Shaping a nanobody interface against PilT

The starting design is a nanobody directed at the bacterial twitching motility protein PilT. All structures and outcomes described here are computed, and none has been measured.

Target sequence: MRLLLDTCTFLWAVAEPARLSDKARAALADTGNEVHLSAISAWEIAVKQARGHLDLSEPAAQYVPKYRETLQLLELPLDEASVLQVARLPRAHKDPFDRMLVCQAITHGLAIVTPDPLIVQYPIGIVW

Starting nanobody: EVQLVESGGGLVQAGGSLRLSCVASGIGANVNYMAWYRQPPGNERDWVATILNDETYYADSVKGRFTVSRDNAKNTLYLQMNSLEPEDTATYYCWDATNFIWGQGTLVTVSS

Modelled complex:
């Protein structure tokens, strides 16, 4: 499967893996899956740490690449094709980070690994 | 370009039924990854139902009353609406995730 983590799933996979569902944990462990971490999640983590809204063991600039590599996640850069679709996206979320992740998932044909119940409002693949 | 055209809206009394259609046309059109939204007068668009291939999801307010389906040969998405209530009055839109496009909408008015 080709997968995209939401930011919450990444943070839990690193620091609180018991909070992952059995399906999410199995999907991350399956070496046949291509699991991506978006630059949008990296940006969200950096912004929230800088504002004091996220407590990490080290600066985001070291934390994100370190654990992306440890978890064997692929980078997903932010592409113009994904960004320009945001105005056409239904308003299930108000958070711009979540809206951009959904746009990337749709544009790139990725299923999202997320506990977010609002995700069913989009016709995209979900793992939880 | 892909276009979506909704139809089947109209005036119906409470307790009645309507079936909406959303026809997708153009090169590459399909109805595999679709959603229904509705916009009540003076309000924002609200989610109604999602279809992802053969999986379906519904807003709590419509569960058991509304059914989404599709006919792939006709590139048509349907919304069967039963036991209609005045709160269901809205303009109904389909949305295509593959092409990131909205239809023009069809008005449903439910009178008491």
């Amino acid at each position: 499967m080709r997968l995209l983590l939401d930011t919450c799933t990444f943070l839990w996979a690193v620091a609180e893996p018991a909070r992952l569902s059995d399906k999410a944990r199995a999907a991350l462990a399956d070496t046949g899956n291509e699991v991506h971490l978006s630059a949008i999640s990296a940006w969200e983590i950096a912004v929230k740490q800088a504002r004091g809204h996220l407590d990490l063991s080290e600066p985001a600039a070291q934390y994100v690449p370190k654990y992306r590599e440890t978890l064997q996640l692929l980078e997903l850069p932010l592409d113009e094709a994904s960004v320009l679709q945001v105005a056409r996206l239904p308003r299930a979320h108000k958070d711009p980070f979540d809206r951009m992740l959904v746009c990337q998932a749709i544009t790139h044909g990725l299923a999202i690994v997320t506990p977010d119940p609002l995700i069913v409002q989009y016709p995209i693949g979900i793992v939880w | 370009e892909v276009q979506l055209v909704e139809s089947g809206g109209g005036l119906v009394q409470a307790g009645g039924s309507l079936r909406l259609s959303c026809v997708a046309s153009g090169i590459g059109a399909n109805v595999n990854y679709m959603a229904w939204y509705r916009q009540p007068p003076g309000n924002e668009r609200d989610w109604v139902a999602t279809i992802l291939n053969d999986e379906t999801y519904y807003a709590d307010s419509v569960k058991g009353r509304f059914t989404v389906s599709r006919d792939n040969a006709k590139n048509t998405l349907y919304l069967q609406m039963n036991s209609l209530e005045p709160e269901d009055t809205a303009t109904y839109y389909c949305w295509d995730a593959t092409n990131f496009i909205w239809g023009q909408g069809t008005l449903v008015t439910v009178s008491s």

Residues are numbered sequentially along each chain, without an antibody numbering scheme. The nanobody gathers Tyr33, Thr50, Leu52, Trp95 and Ala97 around Pro123 in one target loop, while its Tyr37, Trp95 and Trp102 cover Pro90 in another. Binder Trp47 and Tyr57 lie against the helical target residue Val120, and binder Phe100 meets a helical patch that includes Gln85 and Ile106. Each variant is built from and compared with the template, meaning the best design so far.

1. The first variant swaps binder Leu52 to Phe in CDR2 and Ala97 to Leu in CDR3. Leu52 rests on target Pro123 and Ile124, and Ala97 on Ile106 and Pro123. Computed binding goes down sharply, and the variant has no reliable placement on the target. Both swaps add bulk near Pro123, so crowding is plausible, though neither can be singled out.

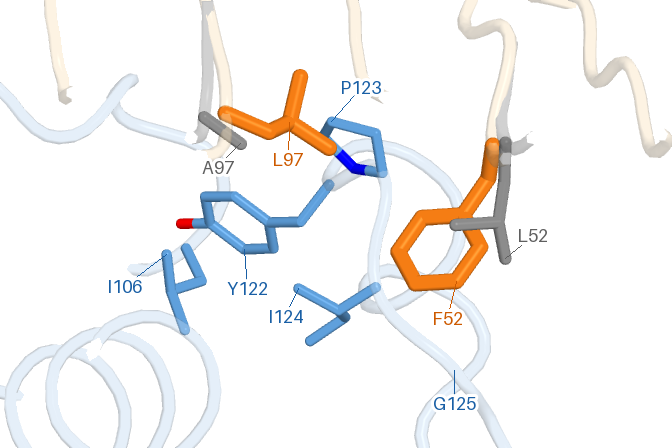
Leu52 to Phe and Ala97 to Leu are overlaid on the template's pose near target Ile106, Pro123 and Ile124, with old side chains gray, new ones orange and target residues blue. Here and below, any dashes link polar atoms that lie close in one sampled model; the text follows the consensus of the predictions, so the two can differ.

2. Binder Tyr33, a CDR1 residue lying against target Pro123, changes to Ile. The result is a large predicted loss, with no dependable bound arrangement. Isoleucine branches close to the backbone and may fit poorly here despite being hydrophobic.

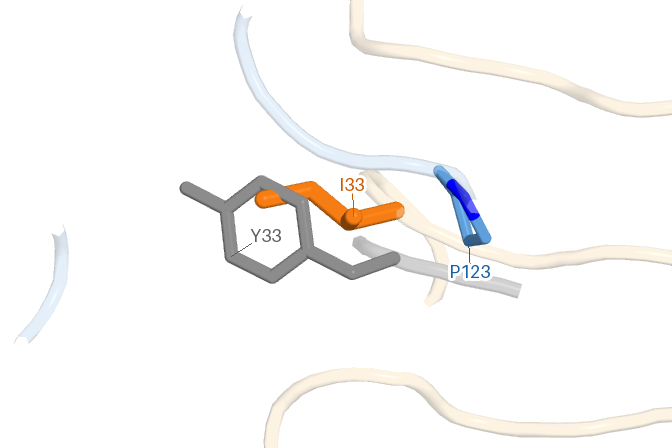
Tyr33 to Ile is shown beside target Pro123.

3. This variant combines Ala35 to Tyr in CDR1 with Thr50 to Ile in CDR2. Ala35 only grazes target Gln121 and Pro123, whereas Thr50 touches Pro123 and hydrogen-bonds to the backbone of Val120 and Gln121. The pair is predicted to diminish binding greatly, and no convincing complex emerges. Isoleucine lacks the threonine hydroxyl and tyrosine needs far more room than alanine, so either could be responsible.

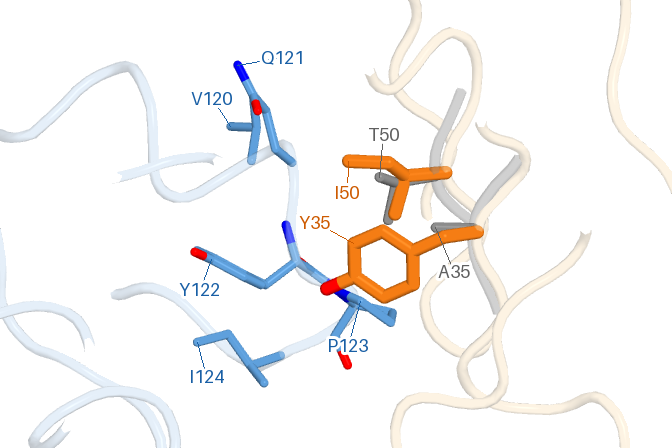
Ala35 to Tyr and Thr50 to Ile are overlaid on the template's pose along target Val120 through Ile124.

4. In CDR3, Trp95 changes to Phe. The tryptophan spans target Leu89, Pro90 and Pro123 and hydrogen-bonds to the backbone of Arg88. The swap is predicted to destabilize the complex severely, leaving the nanobody's position uncertain. Phenylalanine has no ring NH to donate and is probably too small to bridge the target loops as well.

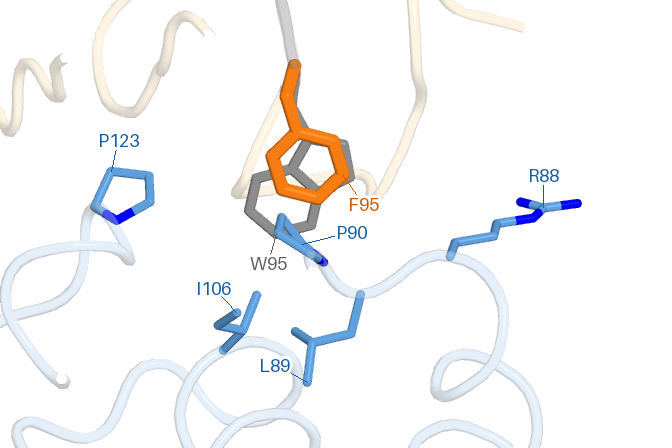
Trp95 to Phe is overlaid on the template's pose near target Arg88, Leu89, Pro90 and Pro123.

5. Here Trp95 to Phe is joined by Tyr57 to Gly, which removes a CDR2 side chain resting on target Val120. Computed binding again falls steeply, without a credible bound structure. The swap at position 95 causes a large loss alone, so little can be learned about Gly57.

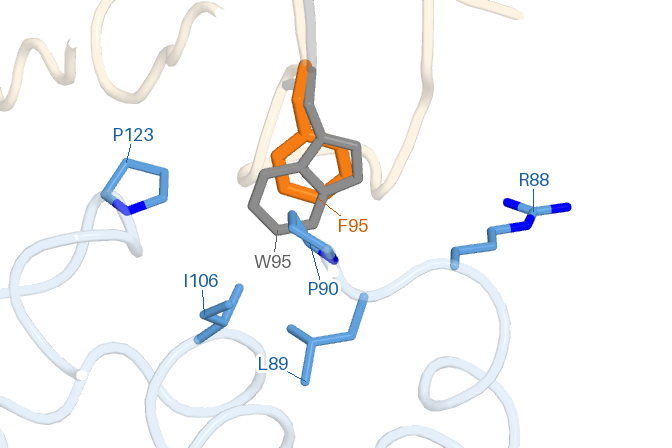
Trp95 to Phe is shown with target Arg88, Pro90 and Pro123.

6. The next swaps are Phe100 to Pro and Ile101 to Leu, both in CDR3. Phe100 nestles among target Gln85, Arg88, Cys103 and Ile106, while Ile101 just brushes Arg88. The outcome is a predicted loss. Pro100 keeps Gln85 and Ile106 and makes a backbone hydrogen bond to Arg88 but loses Cys103, and Leu101 has no lasting contact. Poorer filling of the patch is a likely cause, although the swaps are not separated.

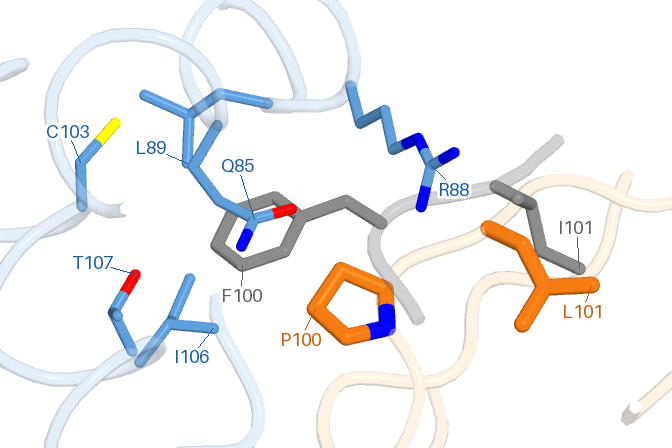
Phe100 to Pro and Ile101 to Leu are shown near target Gln85, Arg88, Cys103 and Ile106.

7. Binder Ala35 to Tyr is now made alone, at the fringe of target Gln121 and Pro123. It is predicted to diminish binding greatly, and the nanobody cannot be placed with confidence. This position probably has little spare room. The swap could account for the loss in variant 3, leaving the effect of Ile50 unknown.

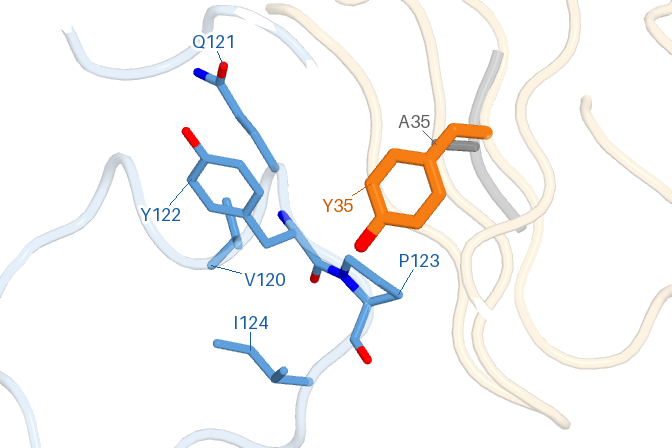
Ala35 to Tyr is shown facing target Gln121, Tyr122 and Pro123.

8. Asn99 in CDR3, which makes only glancing contact with target Arg88, changes to Pro. A large predicted loss follows, with no well-defined binding mode. The contacts do not explain this, but proline restricts the backbone and may distort the loop carrying binder Phe100.

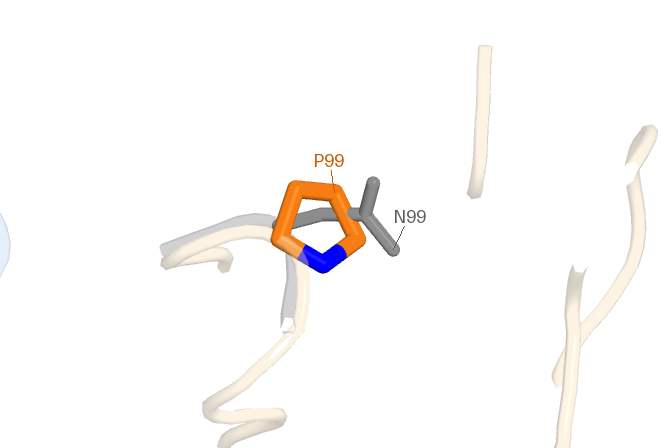
Asn99 to Pro is shown with no target residue near enough to draw.

9. With the starting design still the template, binder Tyr33 changes to Ser, removing the ring that lies on target Pro123. Computed binding goes up, and this variant becomes the template. Serine still touches Pro123, so no new contact explains the gain. Taken with the Ile33 result, it suggests that a small polar side chain suits the site.

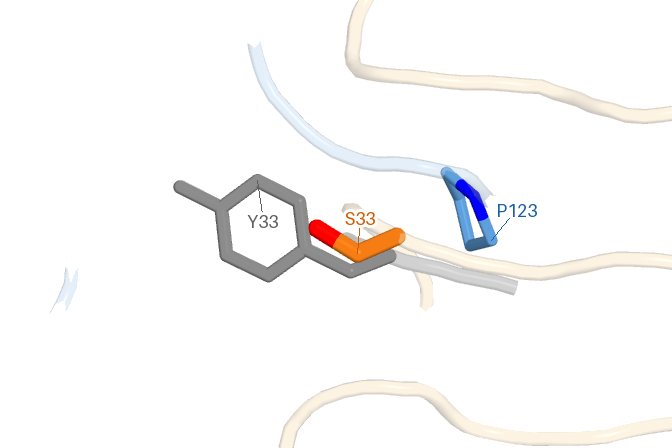
Tyr33 to Ser is shown next to target Pro123.

10. This variant pairs binder Ser33 to Asn, beside target Pro123, with Phe100 to Tyr, in the patch of Gln85, Arg88, Cys103 and Ile106. Together they are predicted to diminish binding. Asn33 retains Pro123, which binder Ala35 now also presses against. Tyr100 trades packing against Cys103 for hydrogen bonds to its backbone and to target Thr107. Those bonds may not repay the cost of stripping water from the hydroxyl, but Asn33 could also contribute.

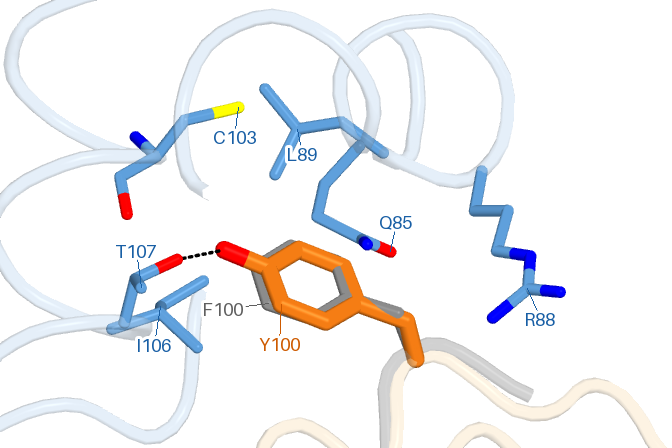
Phe100 to Tyr is shown among target Gln85, Arg88, Cys103, Ile106 and Thr107.

11. In CDR2, Ile51 changes to Leu and Tyr57 to Asn. Ile51 scarcely reaches target Pro123, and Tyr57 leans on Val120. The pair is predicted to stabilize the complex, and both swaps enter the template. Leu51 and Asn57 keep their predecessors' contacts, while binder Thr50 settles against target Gln121 and Tyr122 and loses its hydrogen bond to the Gln121 backbone. The loop may sit more comfortably, but neither swap can take the credit alone.

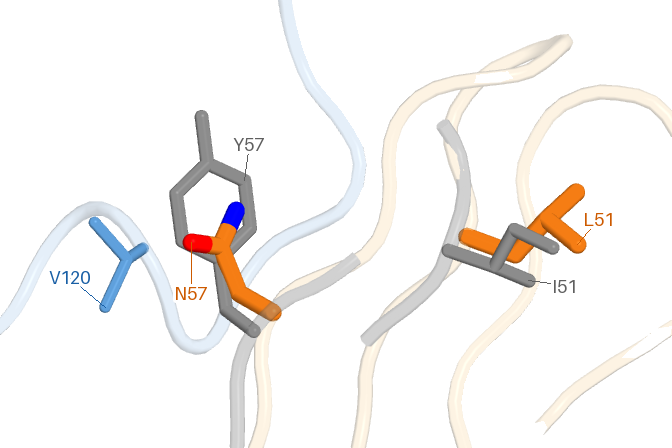
Tyr57 to Asn and Ile51 to Leu are shown with target Val120.

12. Binder Asn57, which touches only target Val120, changes to Arg. The swap is predicted to boost binding and is carried forward. Arg57 hydrogen-bonds to the target backbone at Val120, Tyr122 and Ile124 and lies against Val120 and Ile126. Nearby, binder Tyr37 shifts its hydrogen bond from the backbone of Gln121 to the side chain, and binder Thr50 moves its bond from the Val120 backbone to that of Gln121, losing touch with Tyr122. Arginine probably helps because its long chain delivers hydrogen-bond donors to exposed carbonyl oxygens.

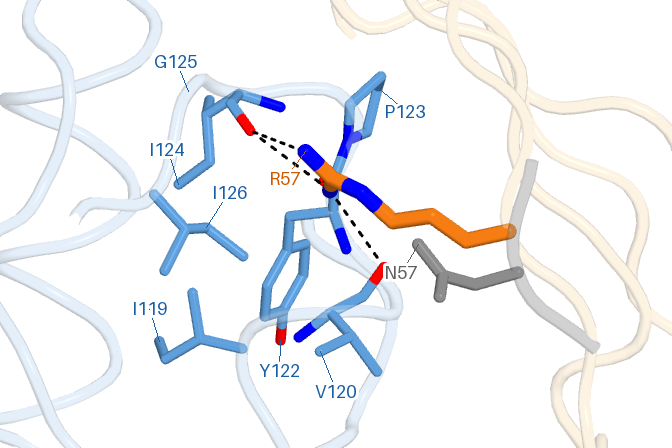
Asn57 to Arg is shown beside target Val120, Tyr122, Ile124 and Ile126.

13. Arg57 to Leu replaces the binder side chain bonded to the target backbone at Val120, Tyr122 and Ile124. Computed binding goes down. Leu57 touches only Val120, and binder Tyr37 and Thr50 recover their starting backbone bonds. Hydrophobic contact alone apparently cannot replace arginine's reach and donor groups.

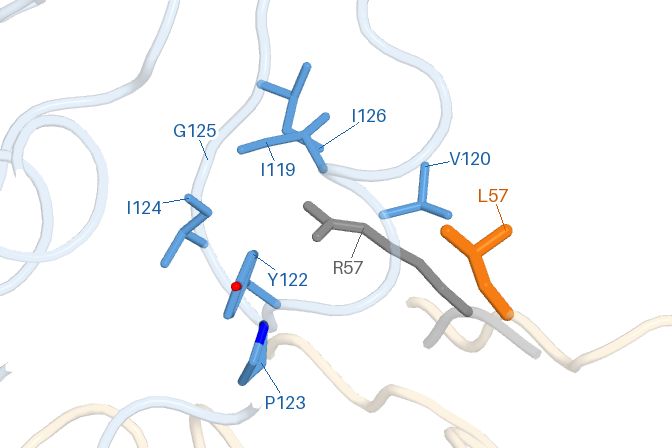
Arg57 to Leu is shown near target Val120, Tyr122, Ile124 and Ile126.

14. Binder Ser33, against target Pro123, changes to Asp. Predicted binding is essentially unchanged, so the template keeps serine. Asp33 preserves the contact, which suggests that a short polar residue serves here even when it carries a negative charge.

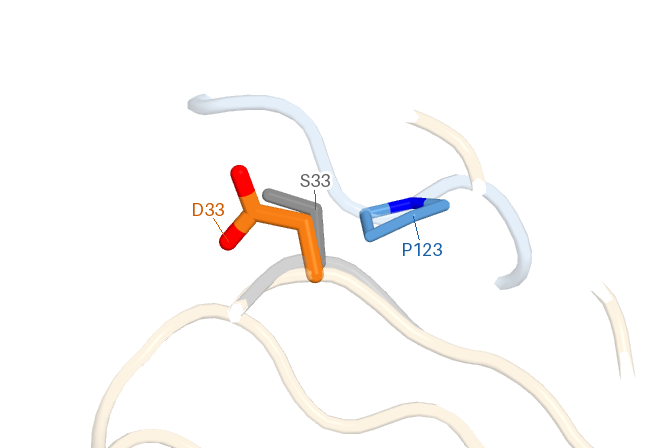
Ser33 to Asp is shown beside target Pro123.

15. Binder Phe100 changes to Leu, removing the ring that meets target Gln85, Arg88, Cys103 and Ile106. This is predicted to destabilize the complex. Leu100 retains only Gln85 and Arg88, although binder Trp95 gains contact with target Tyr122. Leucine seems too short to cover the Cys103 and Ile106 side of the patch.

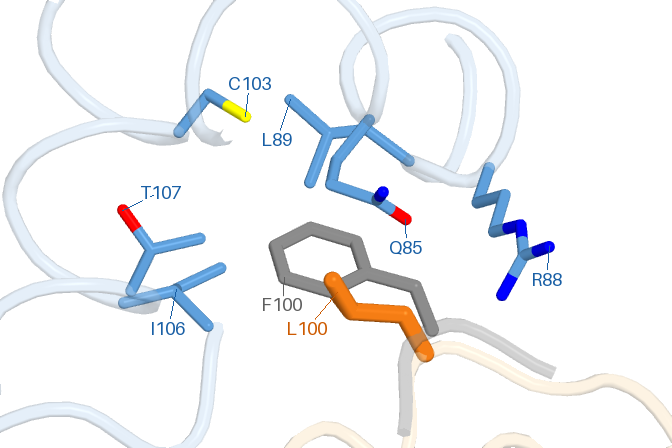
Phe100 to Leu is shown with target Gln85, Arg88, Cys103 and Ile106.

16. At the same helical patch, binder Phe100 changes to Arg. The predicted loss is large. Arg100 touches target Gln85, Arg88 and Ile106 and hydrogen-bonds to Thr107 and the Cys103 backbone. A positive charge on a partly hydrophobic surface, close to target Arg88, probably costs more than these bonds return.

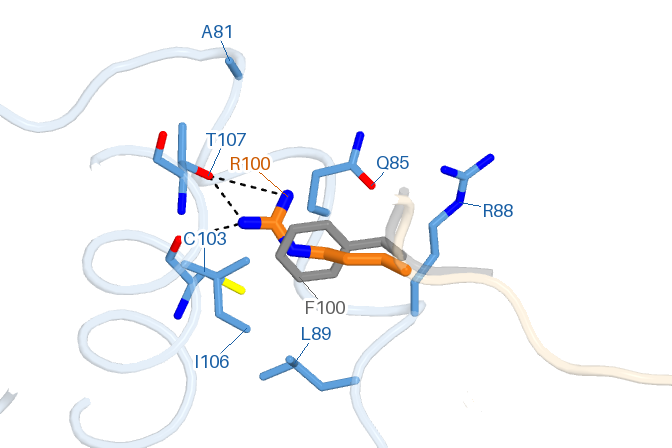
Phe100 to Arg is shown among target Gln85, Arg88, Cys103, Ile106 and Thr107.

17. Phe100 to Ala trims the binder side chain covering this patch to a methyl group. Computed binding goes down, though less than with arginine. Like leucine, alanine keeps target Gln85 and Arg88 but loses Cys103 and Ile106, supporting the inference that the ring's value lies in spanning the whole patch.

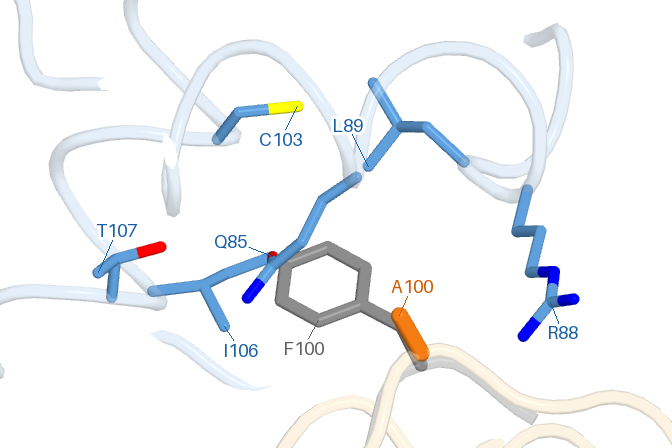
Phe100 to Ala is shown facing target Gln85, Arg88, Cys103 and Ile106.

18. Binder Arg57, which bonds to the target backbone and rests on Val120 and Ile126, changes back to Tyr. The swap is predicted to diminish binding. Tyr57 contacts only Val120, and binder Tyr37 and Thr50 rearrange as in variant 13. A rigid ring with a hydroxyl appears unable to reproduce arginine's hydrogen bonding.

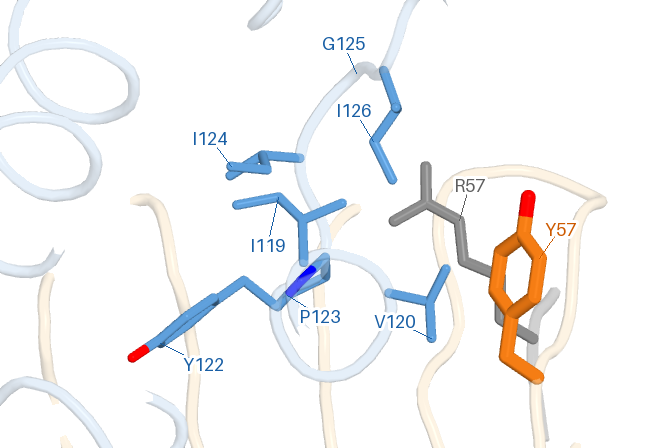
Arg57 to Tyr is shown alongside target Val120, Tyr122, Ile124 and Ile126.

The best design is variant 12, which differs from the start by Tyr33 to Ser, Ile51 to Leu and Tyr57 to Arg. It shows a large predicted gain over the starting design, and its interface is modelled with confidence.

Final nanobody: EVQLVESGGGLVQAGGSLRLSCVASGIGANVNSMAWYRQPPGNERDWVATLLNDETRYADSVKGRFTVSRDNAKNTLYLQMNSLEPEDTATYYCWDATNFIWGQGTLVTVSS

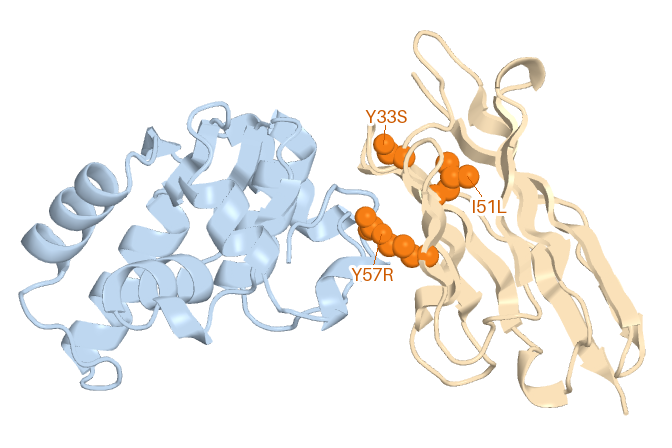
The whole final complex is shown with the target pale blue, the binder pale orange and the side chains that differ from the start as orange spheres.

Against this surface of PilT, the predictions favor a binder that covers target Pro90 and Pro123 while hydrogen-bonding to the neighbouring backbone. Binder Trp95 does both, and phenylalanine is a poor substitute. Binder position 57 does best with arginine, which reaches the target backbone from Val120 to Ile124. Position 100 does best with phenylalanine, whose uncharged ring spans the helical patch, and position 33 with a small polar residue such as serine or aspartate. Binder Tyr37, Trp47, Thr50, Leu52, Ala97 and Trp102 complete the modelled interface, although none is varied alone.

The predictions disfavor tyrosine at binder position 35, isoleucine at 33, proline at 99, added bulk at 52 and 97 together, and a smaller or positively charged residue at 100. They also suggest judging a new hydrogen bond by its surroundings: arginine makes such bonds at both 57 and 100, yet computed binding goes up beside the target's exposed backbone and falls sharply on its helical patch.